# Designing a minibinder for integration host factor

The target is an actinobacterial-type integration host factor from Atopobiaceae, or possibly one domain of it.

Target sequence: MAGELRHISSSEVARELALRSAEARRATKRFKESIARGEVGVEEAFDSPLVARVRVVSFLQCFRGIGPTIANDFMSQAHVAPDRRVGGLGPHQREKLVDLVGRVLERQR

Starting binder sequence: SVEAGIADIEEGLNIFEGALKLFQPNEDIEPYFTSLRILKEQLEAIAEKASGEQRKRMEPFFAQIESFFEELEAKKAAQEAAAA

Modelled complex:
């Protein structure tokens, strides 16, 4: 929606919302897939707005080599609540998780 | 015309409902609020021009919008509770 003075029909408003939402979902999905392929740096992944609302436990599992057991272990080590979202991580929690994930990825070379 | 406006609002609400059914918990809810407020404003504008009979036909759309607001508030509260 532009901030312009114009008439937009109700069906156009709703259609624009539907398209915007679908595009956002696809962008997040593509970003998670690029993490899995190793195309995104670990810090870049943590800082992306595309995953800010994703639960940390789910986000960690996007990285190759990290399943549910490892993800939960990392969250325990970083003192992250089970339902925390990526955007809600404190700086020390983020740094700890970045380090732990980085170590996993280094072993996979 | 008023009748064209009523038809357009009905289509808009149906499309909105479909979009809301696809909403994921990790999505931003605020665009849904913004769009629904616009739909409500458009419905109200048409109701001001409508006959009494036309306004009676529009009553379900007002109720539907209020139901959607309630659903959006619930989804927003759930997102905020999960972040706490």
């Amino acid at each position: 929606m532009a901030g312009e003075l114009r008439h937009i029909s109700s069906s156009e408003v709703a259609r624009e919302l539907a398209l915007r939402s679908a595009e956002a979902r696809r962008a997040t999905k593509r970003f998670k897939e690029s993490i899995a392929r190793g195309e995104v740096g670990v810090e870049e992944a943590f800082d992306s707005p595309l995953v800010a609302r994703v639960r940390v436990v789910s986000f960690l599992q996007c990285f190759r080599g990290i399943g549910p057991t490892i993800a939960n272990d990392f969250m325990s080590q970083a003192h992250v609540a089970p339902d925390r979202r990526v955007g809600g991580l404190g700086p020390h929690q983020r740094e700890k998780l970045v380090d732990l994930v980085g170590r996993v990825l280094e072993r996979q070379r | 015309s008023v009748e064209a406006g009523i038809a357009d609002i009905e289509e808009g609400l149906n499309i909105f409902e479909g979009a809301l059914k696809l909403f994921q918990p990790n999505e931003d809810i605020e665009p849904y609020f913004t769009s629904l407020r616009i739909l409500k404003e458009q419905l109200e504008a048409i109701a001001e021009k409508a006959s009494g009979e036309q306004r009676k036909r529009m009553e379900p759309f007002f109720a539907q919008i209020e139901s959607f607001f309630e659903e959006l508030e619930a989804k927003k509260a759930a997102q905020e509770a999960a972040a706490a």

Every structure and binding effect described here is computed, not measured.

## The binder's loop and its flanking helices

The first mutant combines F16Y and N26W. The binder's Phe16, in helix 1, rests against target Leu17, while Asn26, in the following loop, meets target Arg53 and Val54. Predicted affinity is about unchanged, so the starting sequence remains the working design. Tyr16 keeps the leucine contact, and Trp26 extends to target Arg25 and Thr28, while binder Pro31 loses touch with target Arg20. More contact surface does not necessarily bring an advantage.

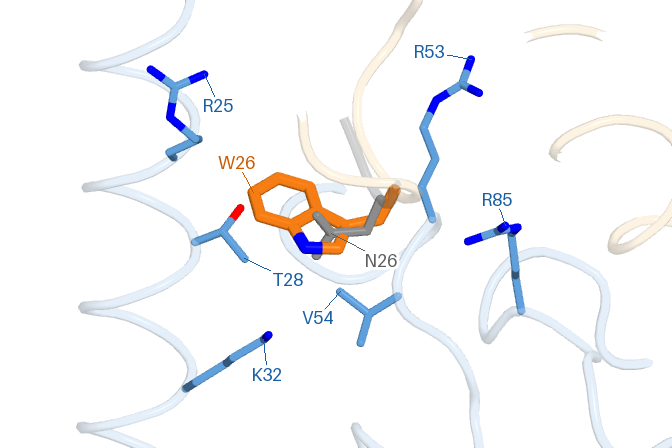
N26W, with the old side chain in gray, the new one in orange, and target residues including Arg25, Thr28, Arg53 and Val54 in blue. Each close-up shows one of several predicted models, with close polar atoms joined by dashes; the description keeps to bonds found in a majority of the models.

E27N alters the neighboring loop residue, a glutamate that lies along target Arg25 and forms a salt bridge with it. This mutation is predicted to diminish binding greatly and is dropped. No reliable bound structure emerges, so the cause is uncertain, but asparagine is one carbon shorter and may not reach the arginine.

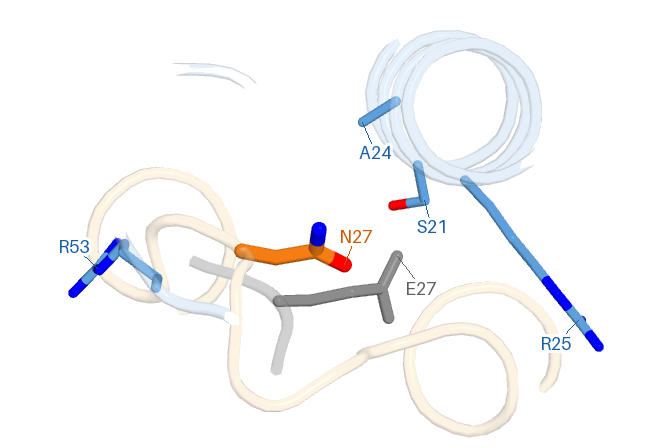
E27N beside target Ser21, Ala24, Arg25 and Arg53.

In helix 2 of the binder, L39T replaces a leucine that touches target Ser10 and Val13. The mutant scores far below the working design and is set aside. Threonine is smaller and more polar, but without a dependable model of the complex there are no new contacts to explain the result.

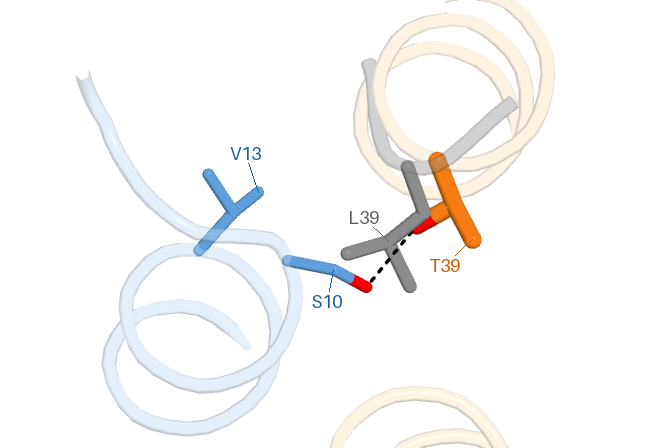
L39T with target Ser10 and Val13.

Next come N26D, E27Q and S35T together. Asn26 lies against target Arg53 and Val54, Glu27 pairs with target Arg25, and Ser35 in helix 2 touches target Leu17. Predicted affinity increases, and this becomes the working design. Asp26 keeps the old contacts and adds a salt bridge to target Lys32. Gln27 hydrogen-bonds to Arg25 and the backbone of target Ser21, while Thr35 reaches target Val13 as well as Leu17. The binder's Pro31 contact disappears. Any of the mutations could contribute, but position 27 evidently can do without a charge in this setting. Glutamine preserves glutamate's length, which may matter more.

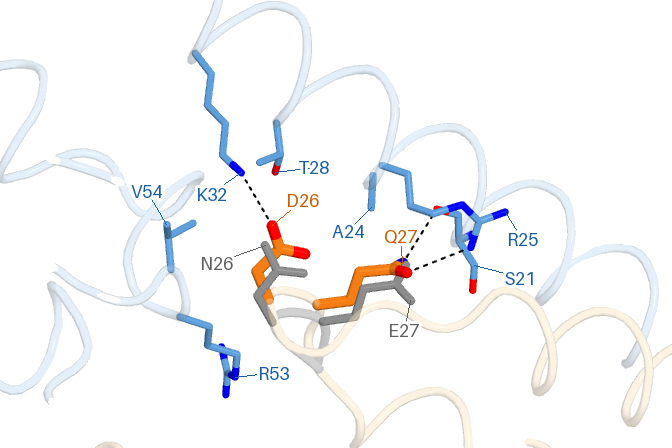
N26D and E27Q among target Ser21, Arg25, Lys32, Arg53 and Val54.

## Helix 1 and the target's serine cluster

D8K reverses a charge in helix 1. The binder's Asp8 sits against target Ser9 and Ser10, hydrogen-bonding to the backbone of Ser10 and Ser11 and to the Ser11 side chain. The mutant scores about level with the working design and is not adopted. Lys8 touches only Ser9, and binder Ile9 picks up Ser10. Aspartate is well suited to capping the start of a helix like this one, yet its hydrogen bonds appear dispensable here.

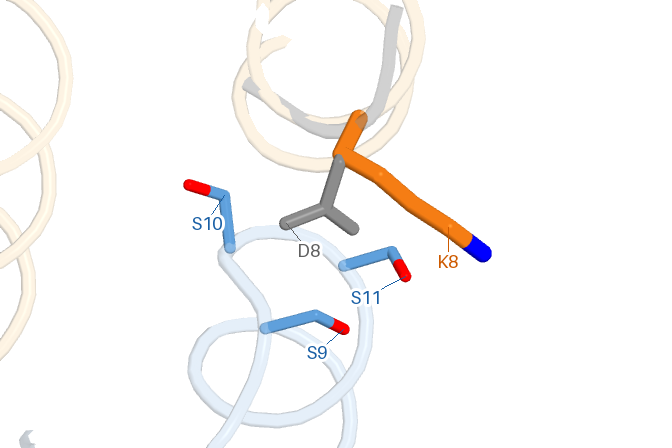
D8K near target Ser9, Ser10 and Ser11.

G12F, D28W and A82N span three parts of the binder. Gly12 in helix 1 grazes target Ser10, Ser11 and Ala14, Asp28 in the loop forms a salt bridge with target Arg53, and Ala82 in helix 3 contacts target Arg85. Predicted affinity decreases sharply, and the set is discarded. The complex cannot be modelled with confidence. Phenylalanine may crowd the target helix, and tryptophan cannot supply the salt bridge, but these effects cannot be separated from each other or from A82N.

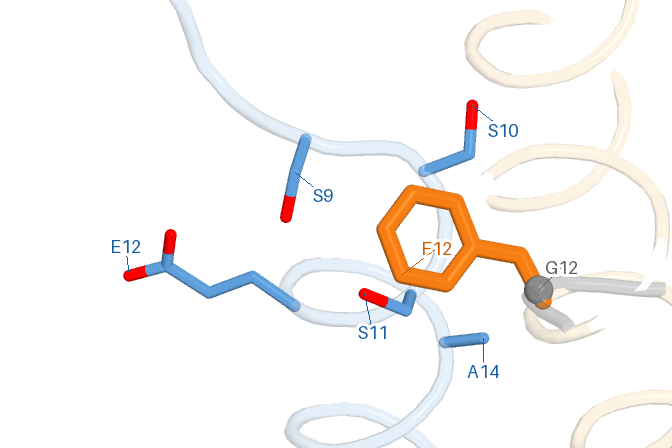
G12F, overlaid on the working design's pose, with target Ser10, Ser11, Glu12 and Ala14.

## Near the target's Arg25 and Arg85

The next mutant pairs L22Y with Q79S. Leu22, late in helix 1, hydrogen-bonds through its backbone to target Arg25, and Gln79 in helix 3 only brushes target Arg53 and Arg85. The pair is predicted to boost binding, and both mutations enter the working design. Tyr22 makes the same backbone bond, and Ser79 remains in slight contact with Arg85. These contacts do not explain the gain, and neither mutation can be credited alone.

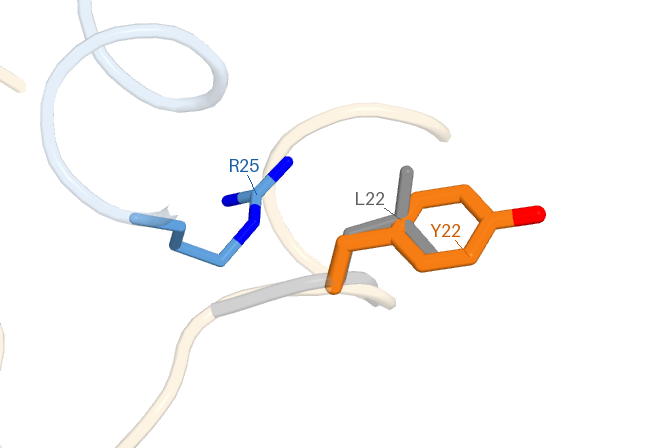
L22Y beside target Arg25.

## The two helices facing the target's N-terminal region

T35A and Q42K both fall in helix 2. Thr35 touches target Val13 and Leu17, while Gln42 hydrogen-bonds to target Ser10 and the backbone of Ile8. Predicted affinity hardly moves, and the working design stays. Ala35 retains only Leu17, whereas Lys42 bonds to the backbone of target Arg6 and Ile8 and lies along Arg6, Ser9 and Ser10. Binder Thr34 and Ile38 gain contacts near the target's N-terminus, and Asp8 loses target Ser9. Gains and losses may simply cancel.

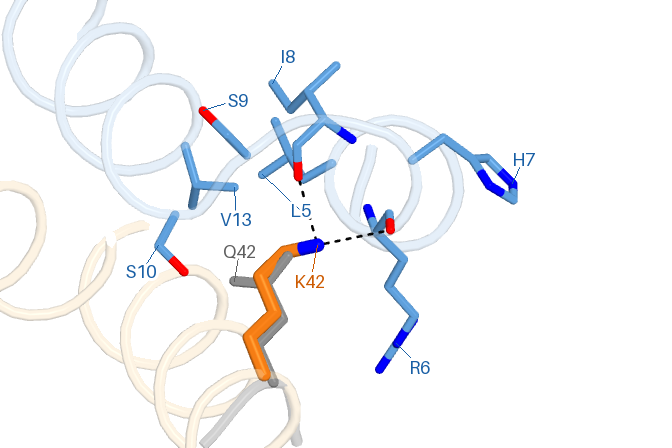
Q42K with target Arg6, Ile8, Ser9 and Ser10.

G12N changes only the binder glycine that skims target Ser10, Ser11 and Ala14. It scores far below the working design and is rejected. Again the prediction gives no trustworthy complex. Both mutants with a side chain at this position fare badly, suggesting that the helices approach too closely to accommodate one of this size.

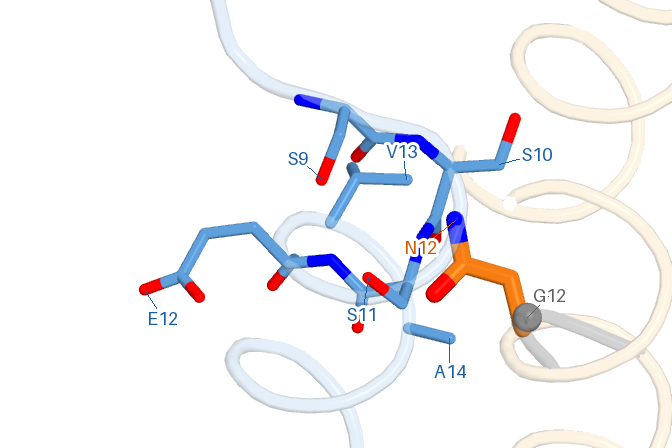
G12N, superimposed on the working design's pose, with target Ser10, Ser11, Val13 and Ala14.

F16T, Q42N and A82V are tested as a group. Phe16 contacts target Leu17, Gln42 lies against target Ser10 and bonds to it and the Ile8 backbone, and Ala82 now only skirts target Arg55 and residues Asp83 to Arg85. Together they are predicted to diminish binding, so none is kept. Thr16 loses Leu17 and merely grazes target Ala14. Asn42 preserves the hydrogen bonds but is less snug against Ser10, and Val82 settles against Arg55 and Asp83. Losing the aromatic ring at position 16 is a plausible cause, since tyrosine was tolerated, though it is not isolated.

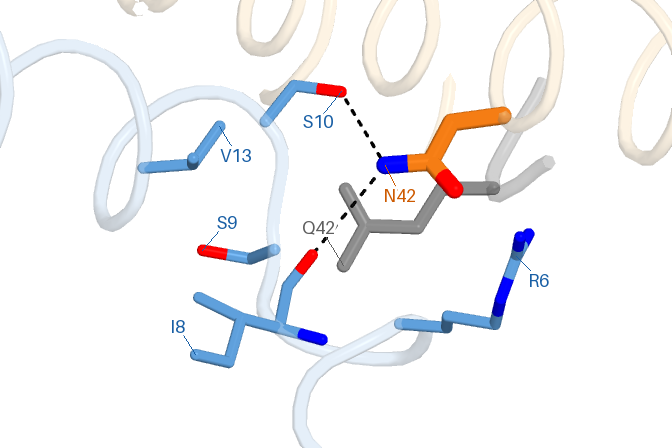
Q42N near target Ile8, Ser9, Ser10 and Val13.

I38V trims a carbon from a helix 2 isoleucine that meets target Val13. Predicted affinity stays much the same, and Ile38 is retained. Valine makes the same contact, so either branched hydrophobic side chain seems sufficient.

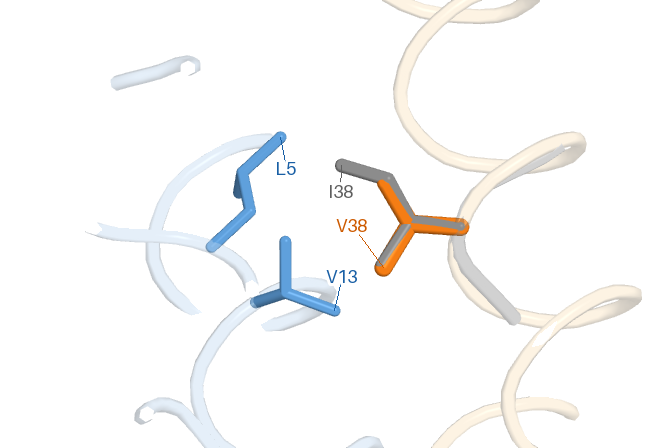
I38V with target Leu5 and Val13.

Y32N replaces a helix 2 tyrosine that covers target Leu17 and Ser21 and hydrogen-bonds to the serine. The mutant scores below the working design and is not carried forward. Asn32 still touches Leu17 but no longer reaches Ser21. That reduced coverage may carry a cost in this particular design.

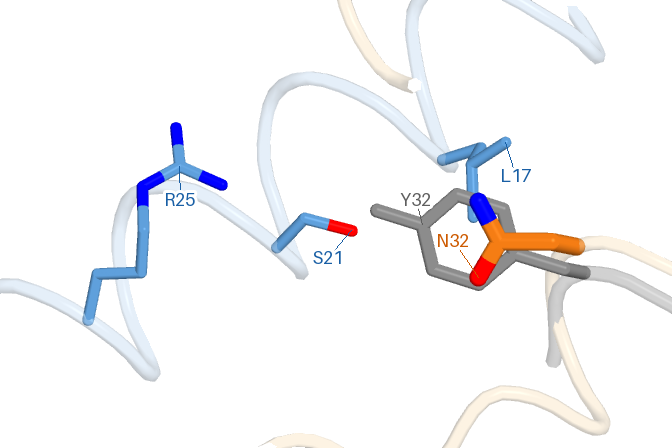
Y32N beside target Leu17, Ser21 and Arg25.

## The loop at the target's Arg55 and Arg85

P25D changes a loop proline whose backbone hydrogen-bonds to target Arg85. The mutation is predicted to boost binding and joins the working design. Asp25 keeps the backbone bond and adds salt bridges to target Arg55 and Arg85. Because this is a single mutation, the gain belongs to this position. The likely reason is that a carboxylate complements the arginines, which proline's uncharged ring cannot do.

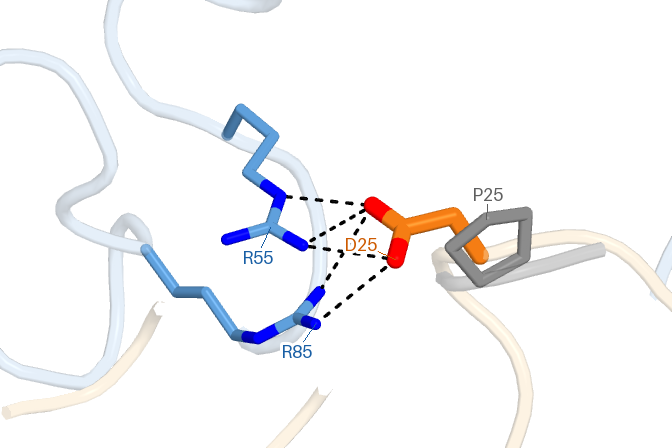
P25D with target Arg55 and Arg85.

## Along the target's helix from Ser10 to Ser21

L39T is now made in the updated working design, where Leu39 still touches target Ser10 and Val13. This time predicted affinity is essentially unchanged, and leucine stays. Thr39 gives up Val13 but hydrogen-bonds to Ser10, while binder Gln42 loses its bond to that serine and Ile38 gains target Leu5. The contrast with the earlier steep drop suggests that the mutations acquired since then help hold the complex together. An outcome can depend on the surrounding sequence.

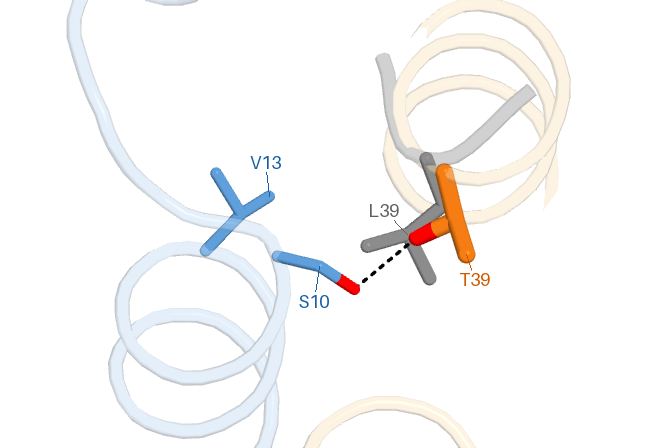
L39T next to target Ser10 and Val13.

A19L enlarges a helix 1 alanine that faces target Ala18. Predicted affinity decreases, and the mutation is left behind. Leu19 touches both Leu17 and Ala18 of the target, but binder Tyr22 and Gln24 lose their contacts with target Arg25, and Gln27 loses its bond to the Ser21 backbone. The larger side chain probably acts as a wedge, gaining a local contact while displacing the loop.

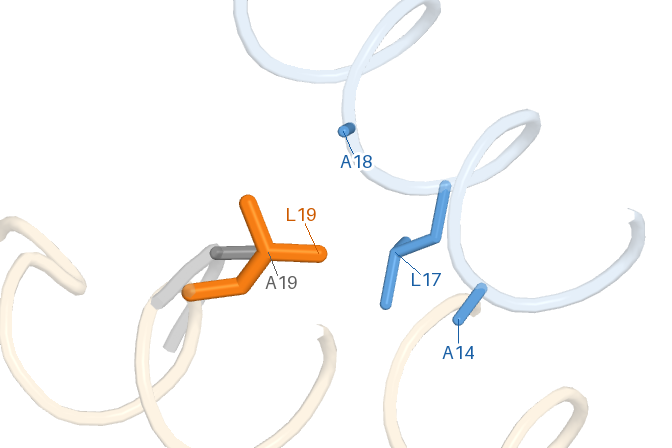
A19L with target Ala14, Leu17 and Ala18.

Y32N also returns, with Tyr32 still lying over target Leu17 and bonding to Ser21. The mutant scores roughly even with the working design, which is kept. As before, Asn32 touches only Leu17, so the local contacts do not explain the different outcome. Asp25, the only intervening change, may make the interface more forgiving.

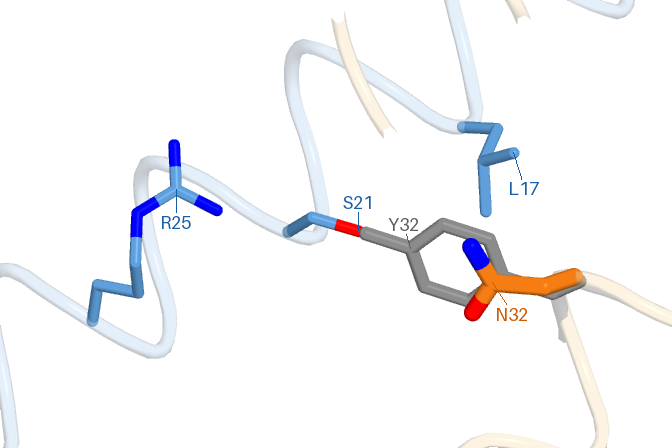
Y32N in the Asp25 design, with target Leu17, Ser21 and Arg25.

I15E, A19R and Y32S alter the binder's face along this helix. Ile15 lies across target Ser11, Ala14 and Arg15, Ala19 meets target Ala18, and Tyr32 covers target Leu17 and Ser21. The combination is predicted to diminish binding severely and is abandoned. No credible bound arrangement is found. Placing charges against the target's alanines is probably costly, and arginine may be too bulky at position 19, but the individual contributions are unknown.

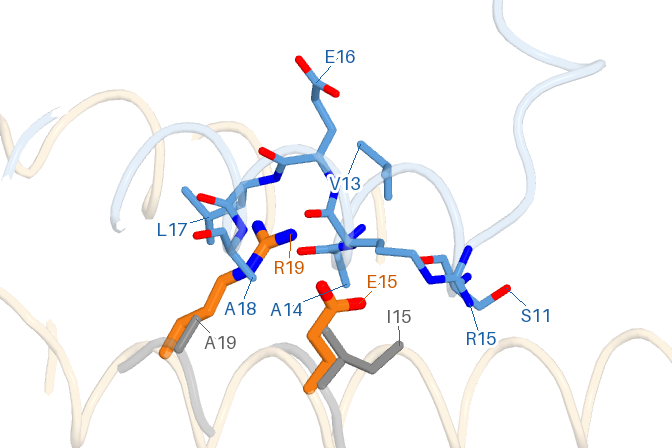
I15E and A19R, overlaid on the working design's pose, with target Ser11, Ala14, Arg15 and Ala18.

F16Y and Y32F add a hydroxyl to one ring and remove it from another. Phe16 touches target Leu17, and Tyr32 contacts Leu17 while hydrogen-bonding to target Ser21. Predicted affinity shows little change, and neither mutation is adopted. Both rings keep their packing partners, although Phe32 cannot make the hydrogen bond. Binder Gln27 trades its bond to target Arg25 for one to the Ser21 side chain. Neither hydroxyl appears decisive.

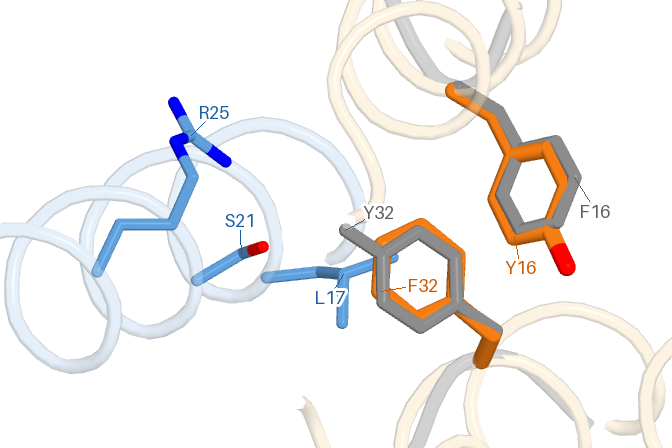
Y32F and F16Y around target Leu17, Ser21 and Arg25.

## The whole interface

The best design carries L22Y, P25D, N26D, E27Q, S35T and Q79S. It scores far above the starting design, and its interface is predicted with confidence.

Final binder sequence: SVEAGIADIEEGLNIFEGALKYFQDDQDIEPYFTTLRILKEQLEAIAEKASGEQRKRMEPFFAQIESFFEELEAKKAASEAAAA

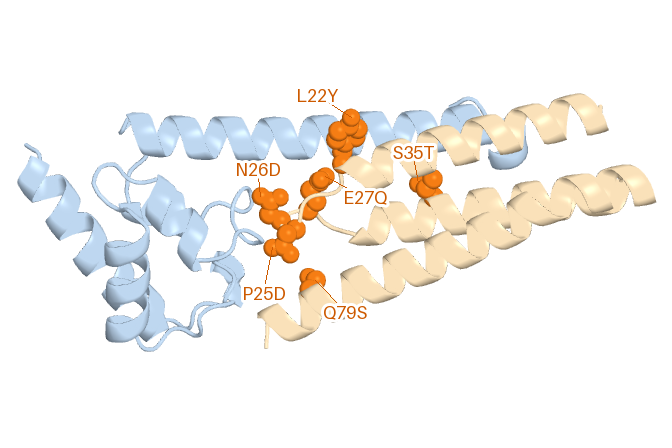
The final complex, with the target in pale blue, the binder in pale orange, and side chains that differ from the start as orange spheres.

Against the target's basic patch, the predictions favor an acidic binder loop. Asp25, paired with target Arg55 and Arg85, has the clearest support. Asp26 pairs with target Lys32 and Asp28 with Arg53, though neither was tested alone. Position 27 appears to need the reach of glutamine or glutamate to engage target Arg25, so shortening it is best avoided. Tyr22 and Ser79, the latter now hydrogen-bonded to target Arg85, are supported only as a pair.

Along the target's helix, the predictions favor a close, mostly nonpolar fit. The binder needs little bulk at Gly12 and Ala19, and probably a hydrophobic residue at position 15 and an aromatic one at 16, facing target Ala14 and Leu17. Larger side chains at 12 or 19 and charges at 15 or 19 are the main things to avoid.

The predictions are more permissive at binder positions 8, 35, 38 and 42, where different side chains give similar results. Tyr32 and Leu39 remain the safer choices against target Leu17 and Val13, since smaller polar replacements are tolerated only in the design with the fully remodelled loop.